Mutating a minibinder against a winged helix-turn-helix protein

Target, a winged helix-turn-helix domain-containing protein from Baekduia (possibly one domain of it): MKDLLNSHRRDTRMGEHEDVWSGPGSMLDPDFLSALGHPARLQALVLFEQRPASARELAALVDLSPSATLYHVRKLRDAGLIEQVDSRQRRAFVERVWRTSTTGWADVERMLTDVAARTP

Starting binder: SEEKAEEVVKEIKEILEEAENPEAKKVLKKFLKVFEKANGKHKELIEILIELYEVFAEILIQPPSPEFYEILEFLLRLLDIIEKVIDRAEQ

A model of the two together, with the target as the first chain:
Amino acid sequence: MKDLLNSHRRDTRMGEHEDVWSGPGSMLDPDFLSALGHPARLQALVLFEQRPASARELAALVDLSPSATLYHVRKLRDAGLIEQVDSRQRRAFVERVWRTSTTGWADVERMLTDVAARTP
Amino acid sequence: SEEKAEEVVKEIKEILEEAENPEAKKVLKKFLKVFEKANGKHKELIEILIELYEVFAEILIQPPSPEFYEILEFLLRLLDIIEKVIDRAEQ
Repeated sequence: MKDLLNSHRRDTRMGEHEDVWSGPGSMLDPDFLSALGHPARLQALVLFEQRPASARELAALVDLSPSATLYHVRKLRDAGLIEQVDSRQRRAFVERVWRTSTTGWADVERMLTDVAARTP
Repeated sequence: SEEKAEEVVKEIKEILEEAENPEAKKVLKKFLKVFEKANGKHKELIEILIELYEVFAEILIQPPSPEFYEILEFLLRLLDIIEKVIDRAEQ
């Protein structure tokens, strides 16, 4: 499945180029749409929409290492699709709690509207 | 990719003939409707739909679980937004 998804992402123009959906200056970066190209990030969005959760709680749901899970959480945060809503003090670190951003779905609709406008 | 979109639509129709899960059927029917609206008009949306379908197809072969049904609802919401965007662009 992942090989088939990667093959299709490379062949399709989710914007104006093959390797990146967008550069900063060539089109809006559809980070939410990029997140749809990885099952773990889709599962993360579903989790965070249902309830606030930490990256550690996400890691228990997906079959990934803690570092890979944090990478995916950061991608979603940087795209504005999740936001920190709480924190928990642990022995050596602060554990962040995330949920899906209320503005994230408006951004998705706006990006899709822009995509539709580019191909009459 | 137009060829790939035609392959996906054909696959969806075949799966629908055999599908028994009403929630999975609802998602498949929605994919089909949105593919048909976008066909020939919204090339970049078609590629997004292909990617969404392939992620969904990977999930569909798994045994149903509570997470399975939550993912179906998420996909329906996303497909509804895509349909709304297409409808608006064609007015």

The target site combines a mostly hydrophobic stretch from L33 to Q50, L61, and the region from W105 to P120. Binder helices 3 and 4 face it. All structures and outcomes here are computed, and none is measured in an assay. Each mutant is made from, and compared with, the best design so far, called the working design.

1. Problem: Binder V55, in helix 3, grazes target L36 and L42, while loop residue Q62 has no steady contact. What does V55T/Q62M do? Solution: Predicted binding is improved, and both mutations stay. The binder shifts, setting T55 against target P39, L42 and Q43, while M62 remains free. Threonine keeps valine's branched shape but adds a hydroxyl, which may suit this partly polar spot, though neither mutation is isolated.

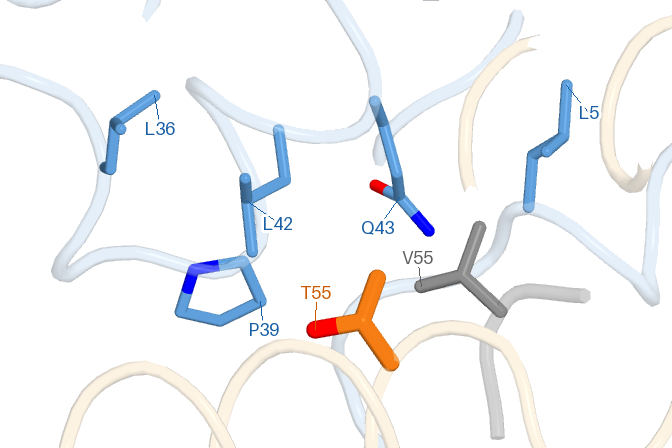
V55T, with the old side chain gray, the new one orange, and target L36, P39, L42 and Q43 blue. These views use one predicted model apiece and draw its polar contacts as dashes; the text counts only contacts that most of the models share.

2. Problem: Binder I48 lightly touches target L36, L112 and V115, and V85, in helix 4, rests on target L112 and T113. How does I48W/V85T fare? Solution: The modelled interaction gets much weaker, with no reliable pose. Tryptophan may be too bulky, or threonine too polar beside target L112.

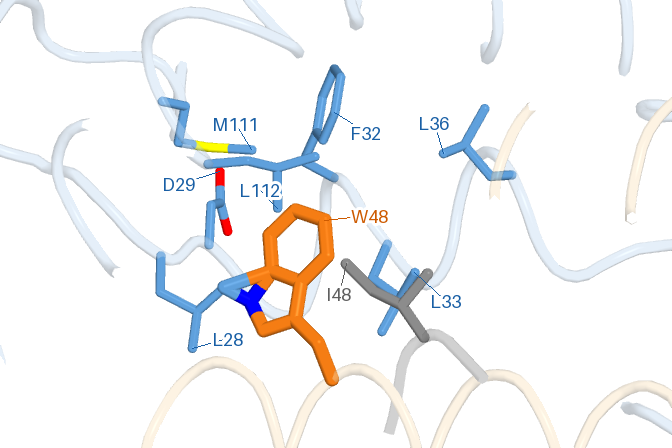
I48W near target F32, L33, L36 and L112.

3. Problem: Binder E54 and M62 lack steady contacts, while K84 packs and forms a salt bridge with target E109. What follows from E54H/M62L/K84R? Solution: Predicted binding is reduced. R84 keeps the bridge but not the packing, and H54 and L62 remain free. Binder I82 also leaves target L112, so preserving the charge pair seems insufficient.

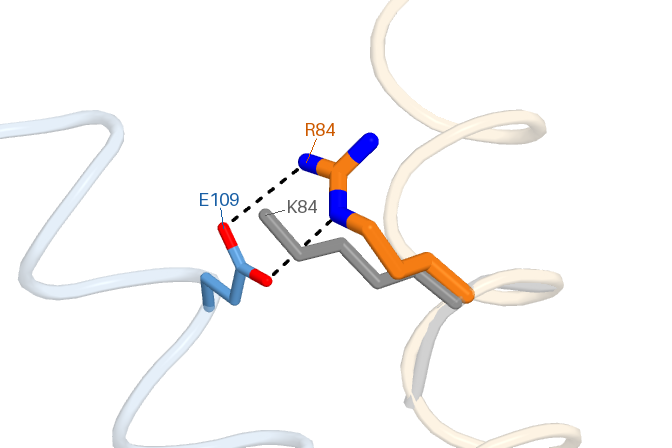
K84R beside target E109.

4. Problem: Binder E51, in helix 3, lies against target G37, H38, P39 and L42. What is the effect of E51M? Solution: The modelled interaction gets stronger, and M51 is carried forward. It touches the same residues, and binder I48 settles onto target L33. Methionine probably covers this largely nonpolar patch without the cost of partly burying a charge.

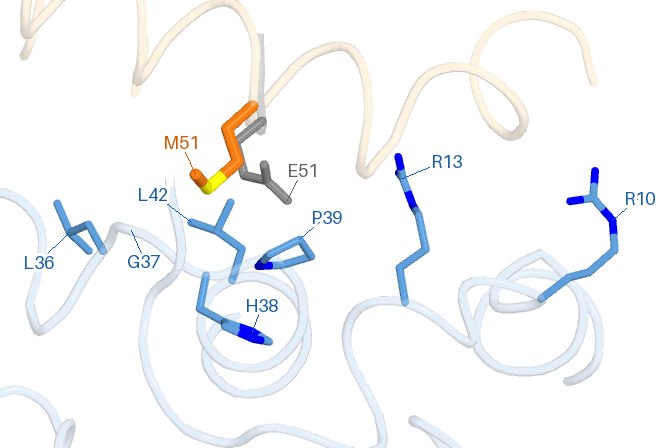
E51M beside target G37, H38, P39 and L42.

5. Problem: Binder L52 contacts target L42, L78 contacts target W105, and V85 contacts target L112 and T113. What about L52V/L78I/V85A? Solution: This mutant has reduced predicted binding. V52 and I78 make only glancing contacts, A85 keeps just target T113, and binder K84 loses its salt bridge. The smaller side chains at 52 and 85 may leave gaps.

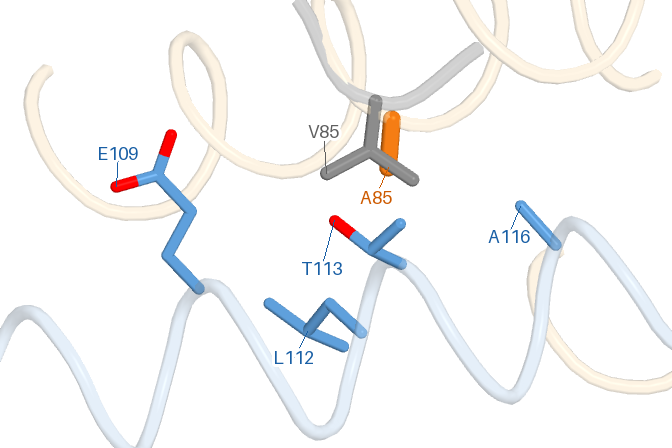
V85A near target L112 and T113.

6. Problem: Binder T55 sits on target P39 and L42, and E67, in helix 4, brushes target L5. How does T55D/E67A compare? Solution: Predicted binding is sharply reduced. In a shifted pose, D55 lies against target G37 and A67 has no steady partner. A carboxylate near backbone carbonyls is a plausible cause, but the alanine could contribute.

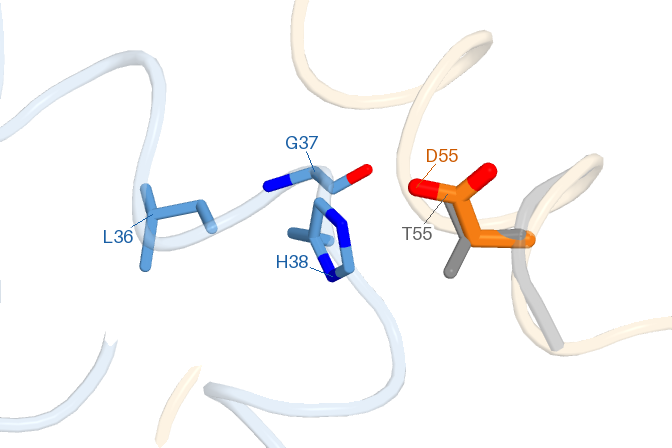
T55D near target L36, G37 and H38, with the old binder laid onto the new pose.

7. Problem: Binder T55 meets target P39 and L42, while F74, in helix 4, covers target L45, V46 and W105. What does T55N/F74A do? Solution: Predicted binding is essentially unchanged, and the working design stays. The binder moves, N55 hydrogen-bonds to the target G37 backbone, and A74 touches target L42. Binder F56, I59 and I71 gather on target P39, perhaps offsetting the lost ring.

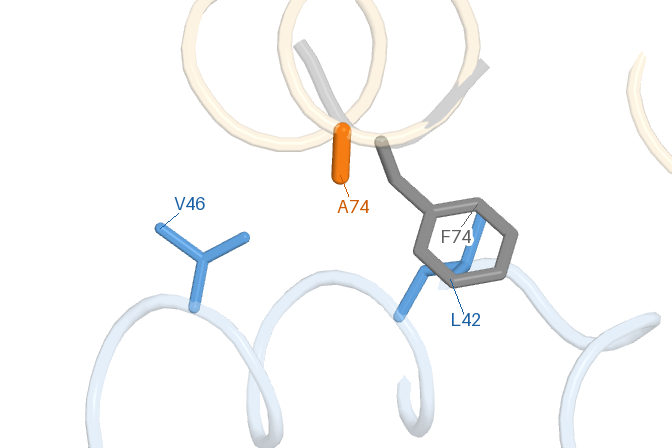
F74A near target L42 and V46, with the old binder laid onto the new pose.

8. Problem: Binder K43, at the start of helix 3, skims target T119. What comes of K43F? Solution: The modelled interaction gets weaker, although F43 packs on target P120. The contacts do not explain this; a large ring may simply be too exposed here.

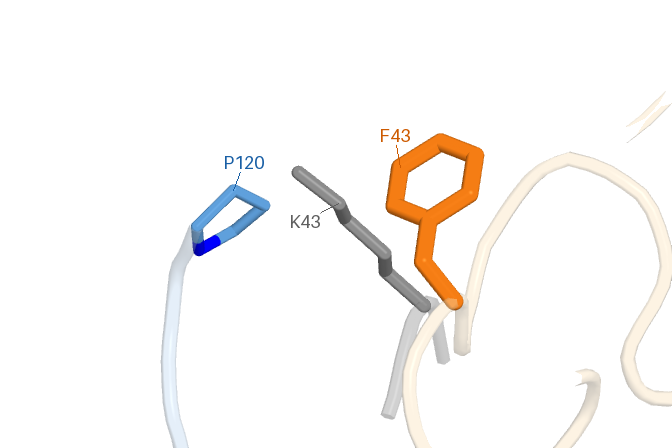
K43F beside target P120.

9. Problem: Binder I48 touches target L33, and F74 touches target L45, V46 and W105. Binder R77 pairs with target E49 and leans on W105. How does I48R/F74I/R77Q fare? Solution: Predicted binding is greatly reduced, and no dependable pose emerges. Placing a charge among hydrophobic residues and removing a salt bridge could each be costly.

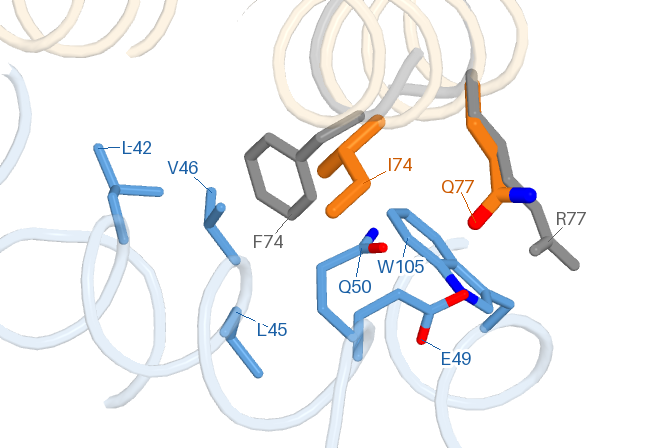
F74I and R77Q near target L45, V46, E49 and W105, with the mutant laid onto the earlier pose.

10. Problem: In the binder, E67 brushes target L5, E70 meets target Q50, and F74 covers target L45, V46 and W105. What follows from E67Q/E70D/F74L? Solution: The modelled interaction gets far weaker. Q67 grazes target Q43 and L61, D70 hydrogen-bonds to target Q50, and L74 packs on target L42, V46 and W105. Binder I48 leaves target L33, but the contacts identify no clear cause.

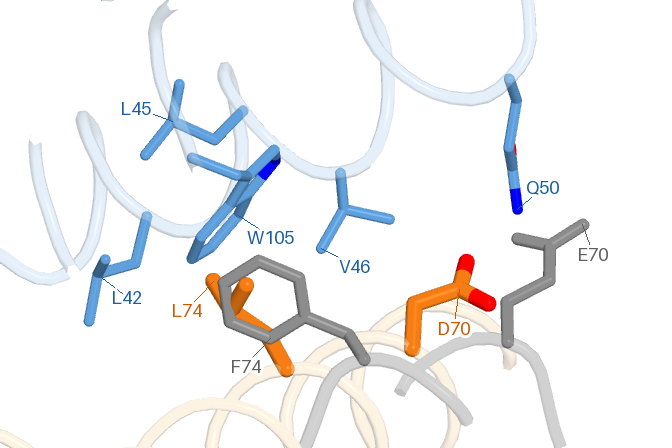
F74L and E70D near target L42, V46, Q50 and W105.

11. Problem: Binder loop residue H42 rests on target A116, while K43 and E67 only brush target T119 and L5, respectively. What does H42Y/K43P/E67Q do? Solution: Predicted binding is improved, and all three mutations are kept. Y42 stays on target A116, P43 meets target P120, and Q67 has no steady partner. Binder I48 and I82 gain target F32 and L112, respectively. Proline suits a helix's first turn and may steady this corner, though the credit cannot be divided.

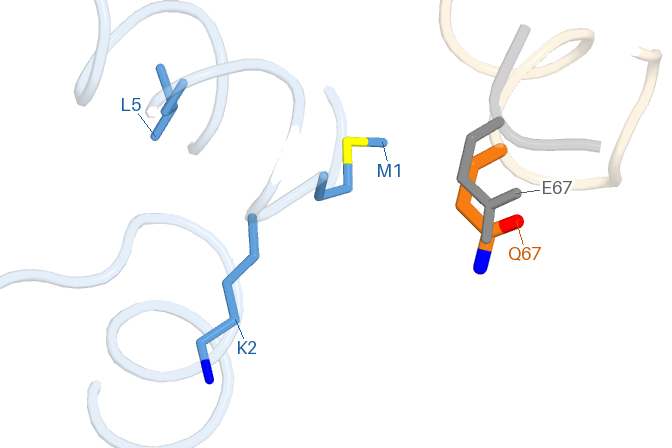
E67Q near target M1, K2 and L5.

12. Problem: Binder K4, in helix 1, has no steady contact, I59 touches target L4, and F74 covers target L45, V46 and W105. What about K4E/I59V/F74L? Solution: A large reduction in predicted binding follows. The pose changes, E4 and V59 lack steady contacts, and L74 holds only target V46 and W105. Trimming two hydrophobic side chains together may loosen the fit.

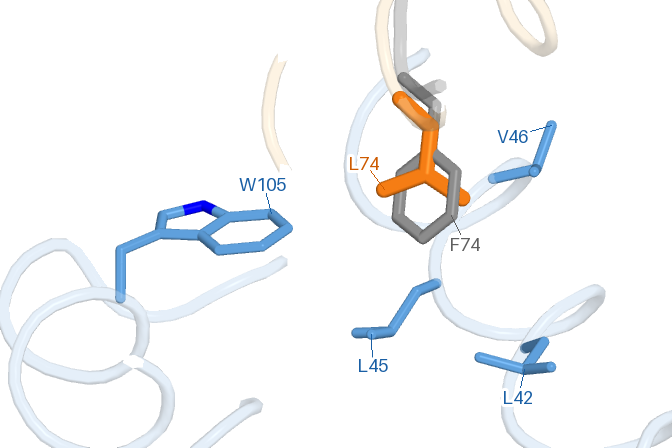
F74L near target L45, V46 and W105.

13. Problem: Binder I61, in helix 3, has no steady contact, F74 covers target L45, V46 and W105, and L78 touches target W105. How does I61K/F74L/L78I compare? Solution: The modelled interaction gets stronger, making this the working design. The binder shifts, with L74 on target L42, L45 and W105, I78 on target L36 and W105, and K61 free. Binder T55 gains a hydrogen bond to the target G37 backbone. F74L and L78I each appeared in weaker mutants, so their value probably depends on the accompanying mutations and pose.

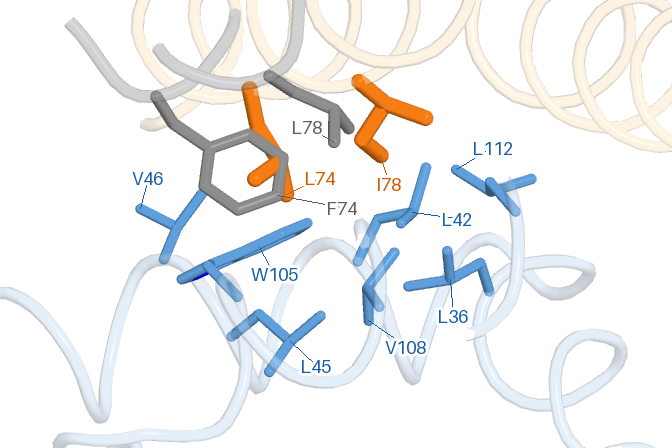
F74L and L78I near target L36, L42, L45 and W105.

14. Problem: Binder E44 packs on target V115 and pairs with R118. Binder M51 meets target S34, L36 and G37, and V85 meets target L112 and T113. What comes of E44D/M51F/V85Q? Solution: Predicted binding is severely reduced, and the pose becomes uncertain. A shorter acid, a rigid ring and a polar amide could each disturb a close fit.

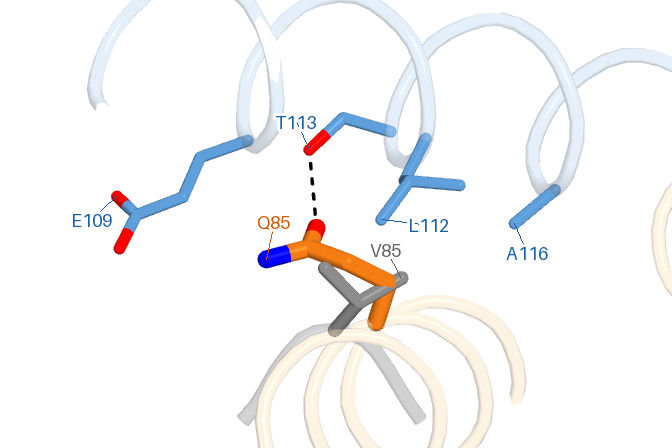
V85Q near target L112 and T113.

15. Problem: Binder Y42 rests on target A116, and L74 on target L42, L45 and W105. What is the effect of Y42L/L74Y? Solution: The modelled interaction gets weaker. Binder L42 keeps target A116 and Y74 adds target V46, but binder L75 and I78 lose target L42 and L36, respectively. The ring may push its neighbours away, although Y42L could also matter.

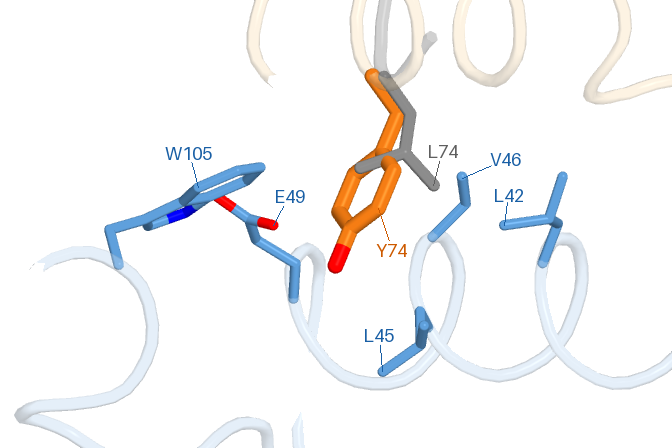
L74Y near target L42, L45, V46 and W105.

16. Problem: Binder I48 grazes target L33, L112 and V115, E58 touches target P39, and L74 meets target L42, L45 and W105. How does I48E/E58K/L74F fare? Solution: Predicted binding is much reduced. The binder moves, with E48 against target L33, K58 still on target P39, and F74 adding target V46. Earlier working designs tolerate F74, so suspicion falls more on the charge changes, especially an acid beside leucine.

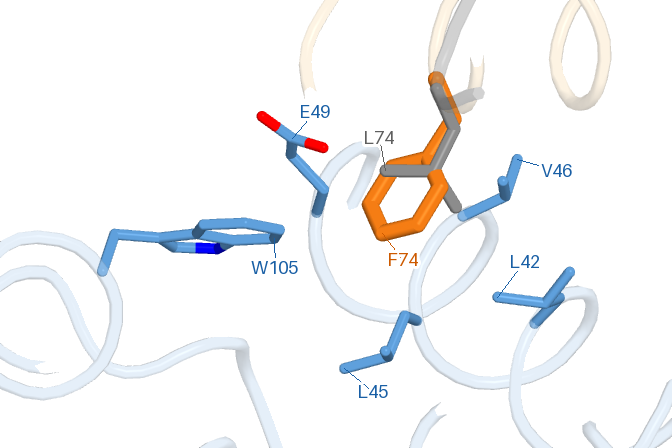
L74F near target L42, L45, V46 and W105.

17. Problem: Binder T55 hydrogen-bonds to the target G37 backbone and packs on target G37, H38, P39 and L42. What does T55S do? Solution: Predicted binding is reduced. S55 hydrogen-bonds to the backbone of target G37 and H38 but no longer reaches target L42. Threonine's methyl group evidently supplies packing that another hydrogen bond does not replace here.

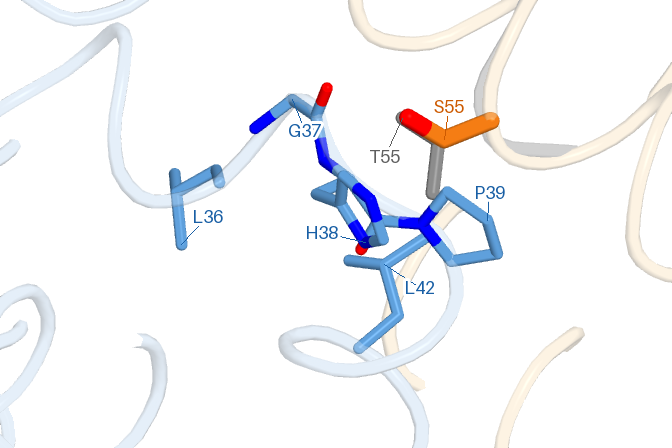
T55S near target G37, H38, P39 and L42, with the old binder laid onto the new pose.

The best design is mutant 13, carrying H42Y/K43P/E51M/V55T/I61K/Q62M/E67Q/F74L/L78I. Its modelled interface is confident, and its predicted binding is much improved over the start.

Final binder: SEEKAEEVVKEIKEILEEAENPEAKKVLKKFLKVFEKANGKYPELIEILIMLYETFAEILKMPPSPQFYEILELLLRILDIIEKVIDRAEQ

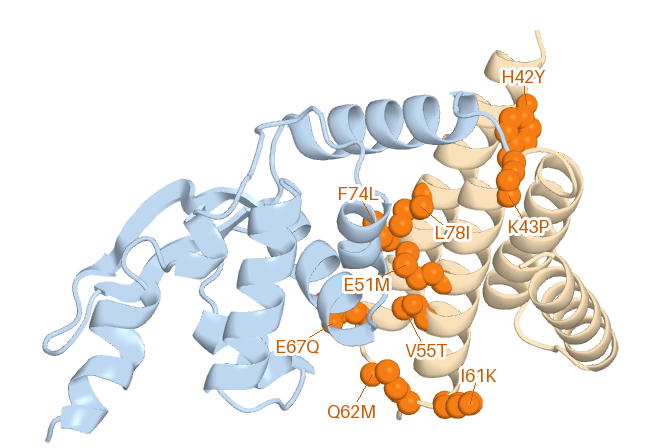
The final complex, with the target pale blue, the binder pale orange, and side chains that differ from the start as orange spheres.

The predictions favor hydrophobic packing edged by charge pairs. Against target L36 to P39, single mutations support methionine over glutamate at binder 51 and threonine over serine at 55, where backbone hydrogen bonding combines with packing. On helix 4, binder L74, I78, I81, I82 and V85 cover target L36, L42, L45, W105 and L112, though the preferred side chain at 74 depends on context. Binder Y42, P43 and L45 meet the target's C-terminal end. The favored design retains salt bridges from binder E44 to target R118, R77 to target E49, and K84 and R88 to target E109.

The predictions disfavor phenylalanine at binder 43. On the less direct evidence of combined mutations, they also argue against charge or great bulk at 48, aspartate at 55, and smaller or polar side chains at 85.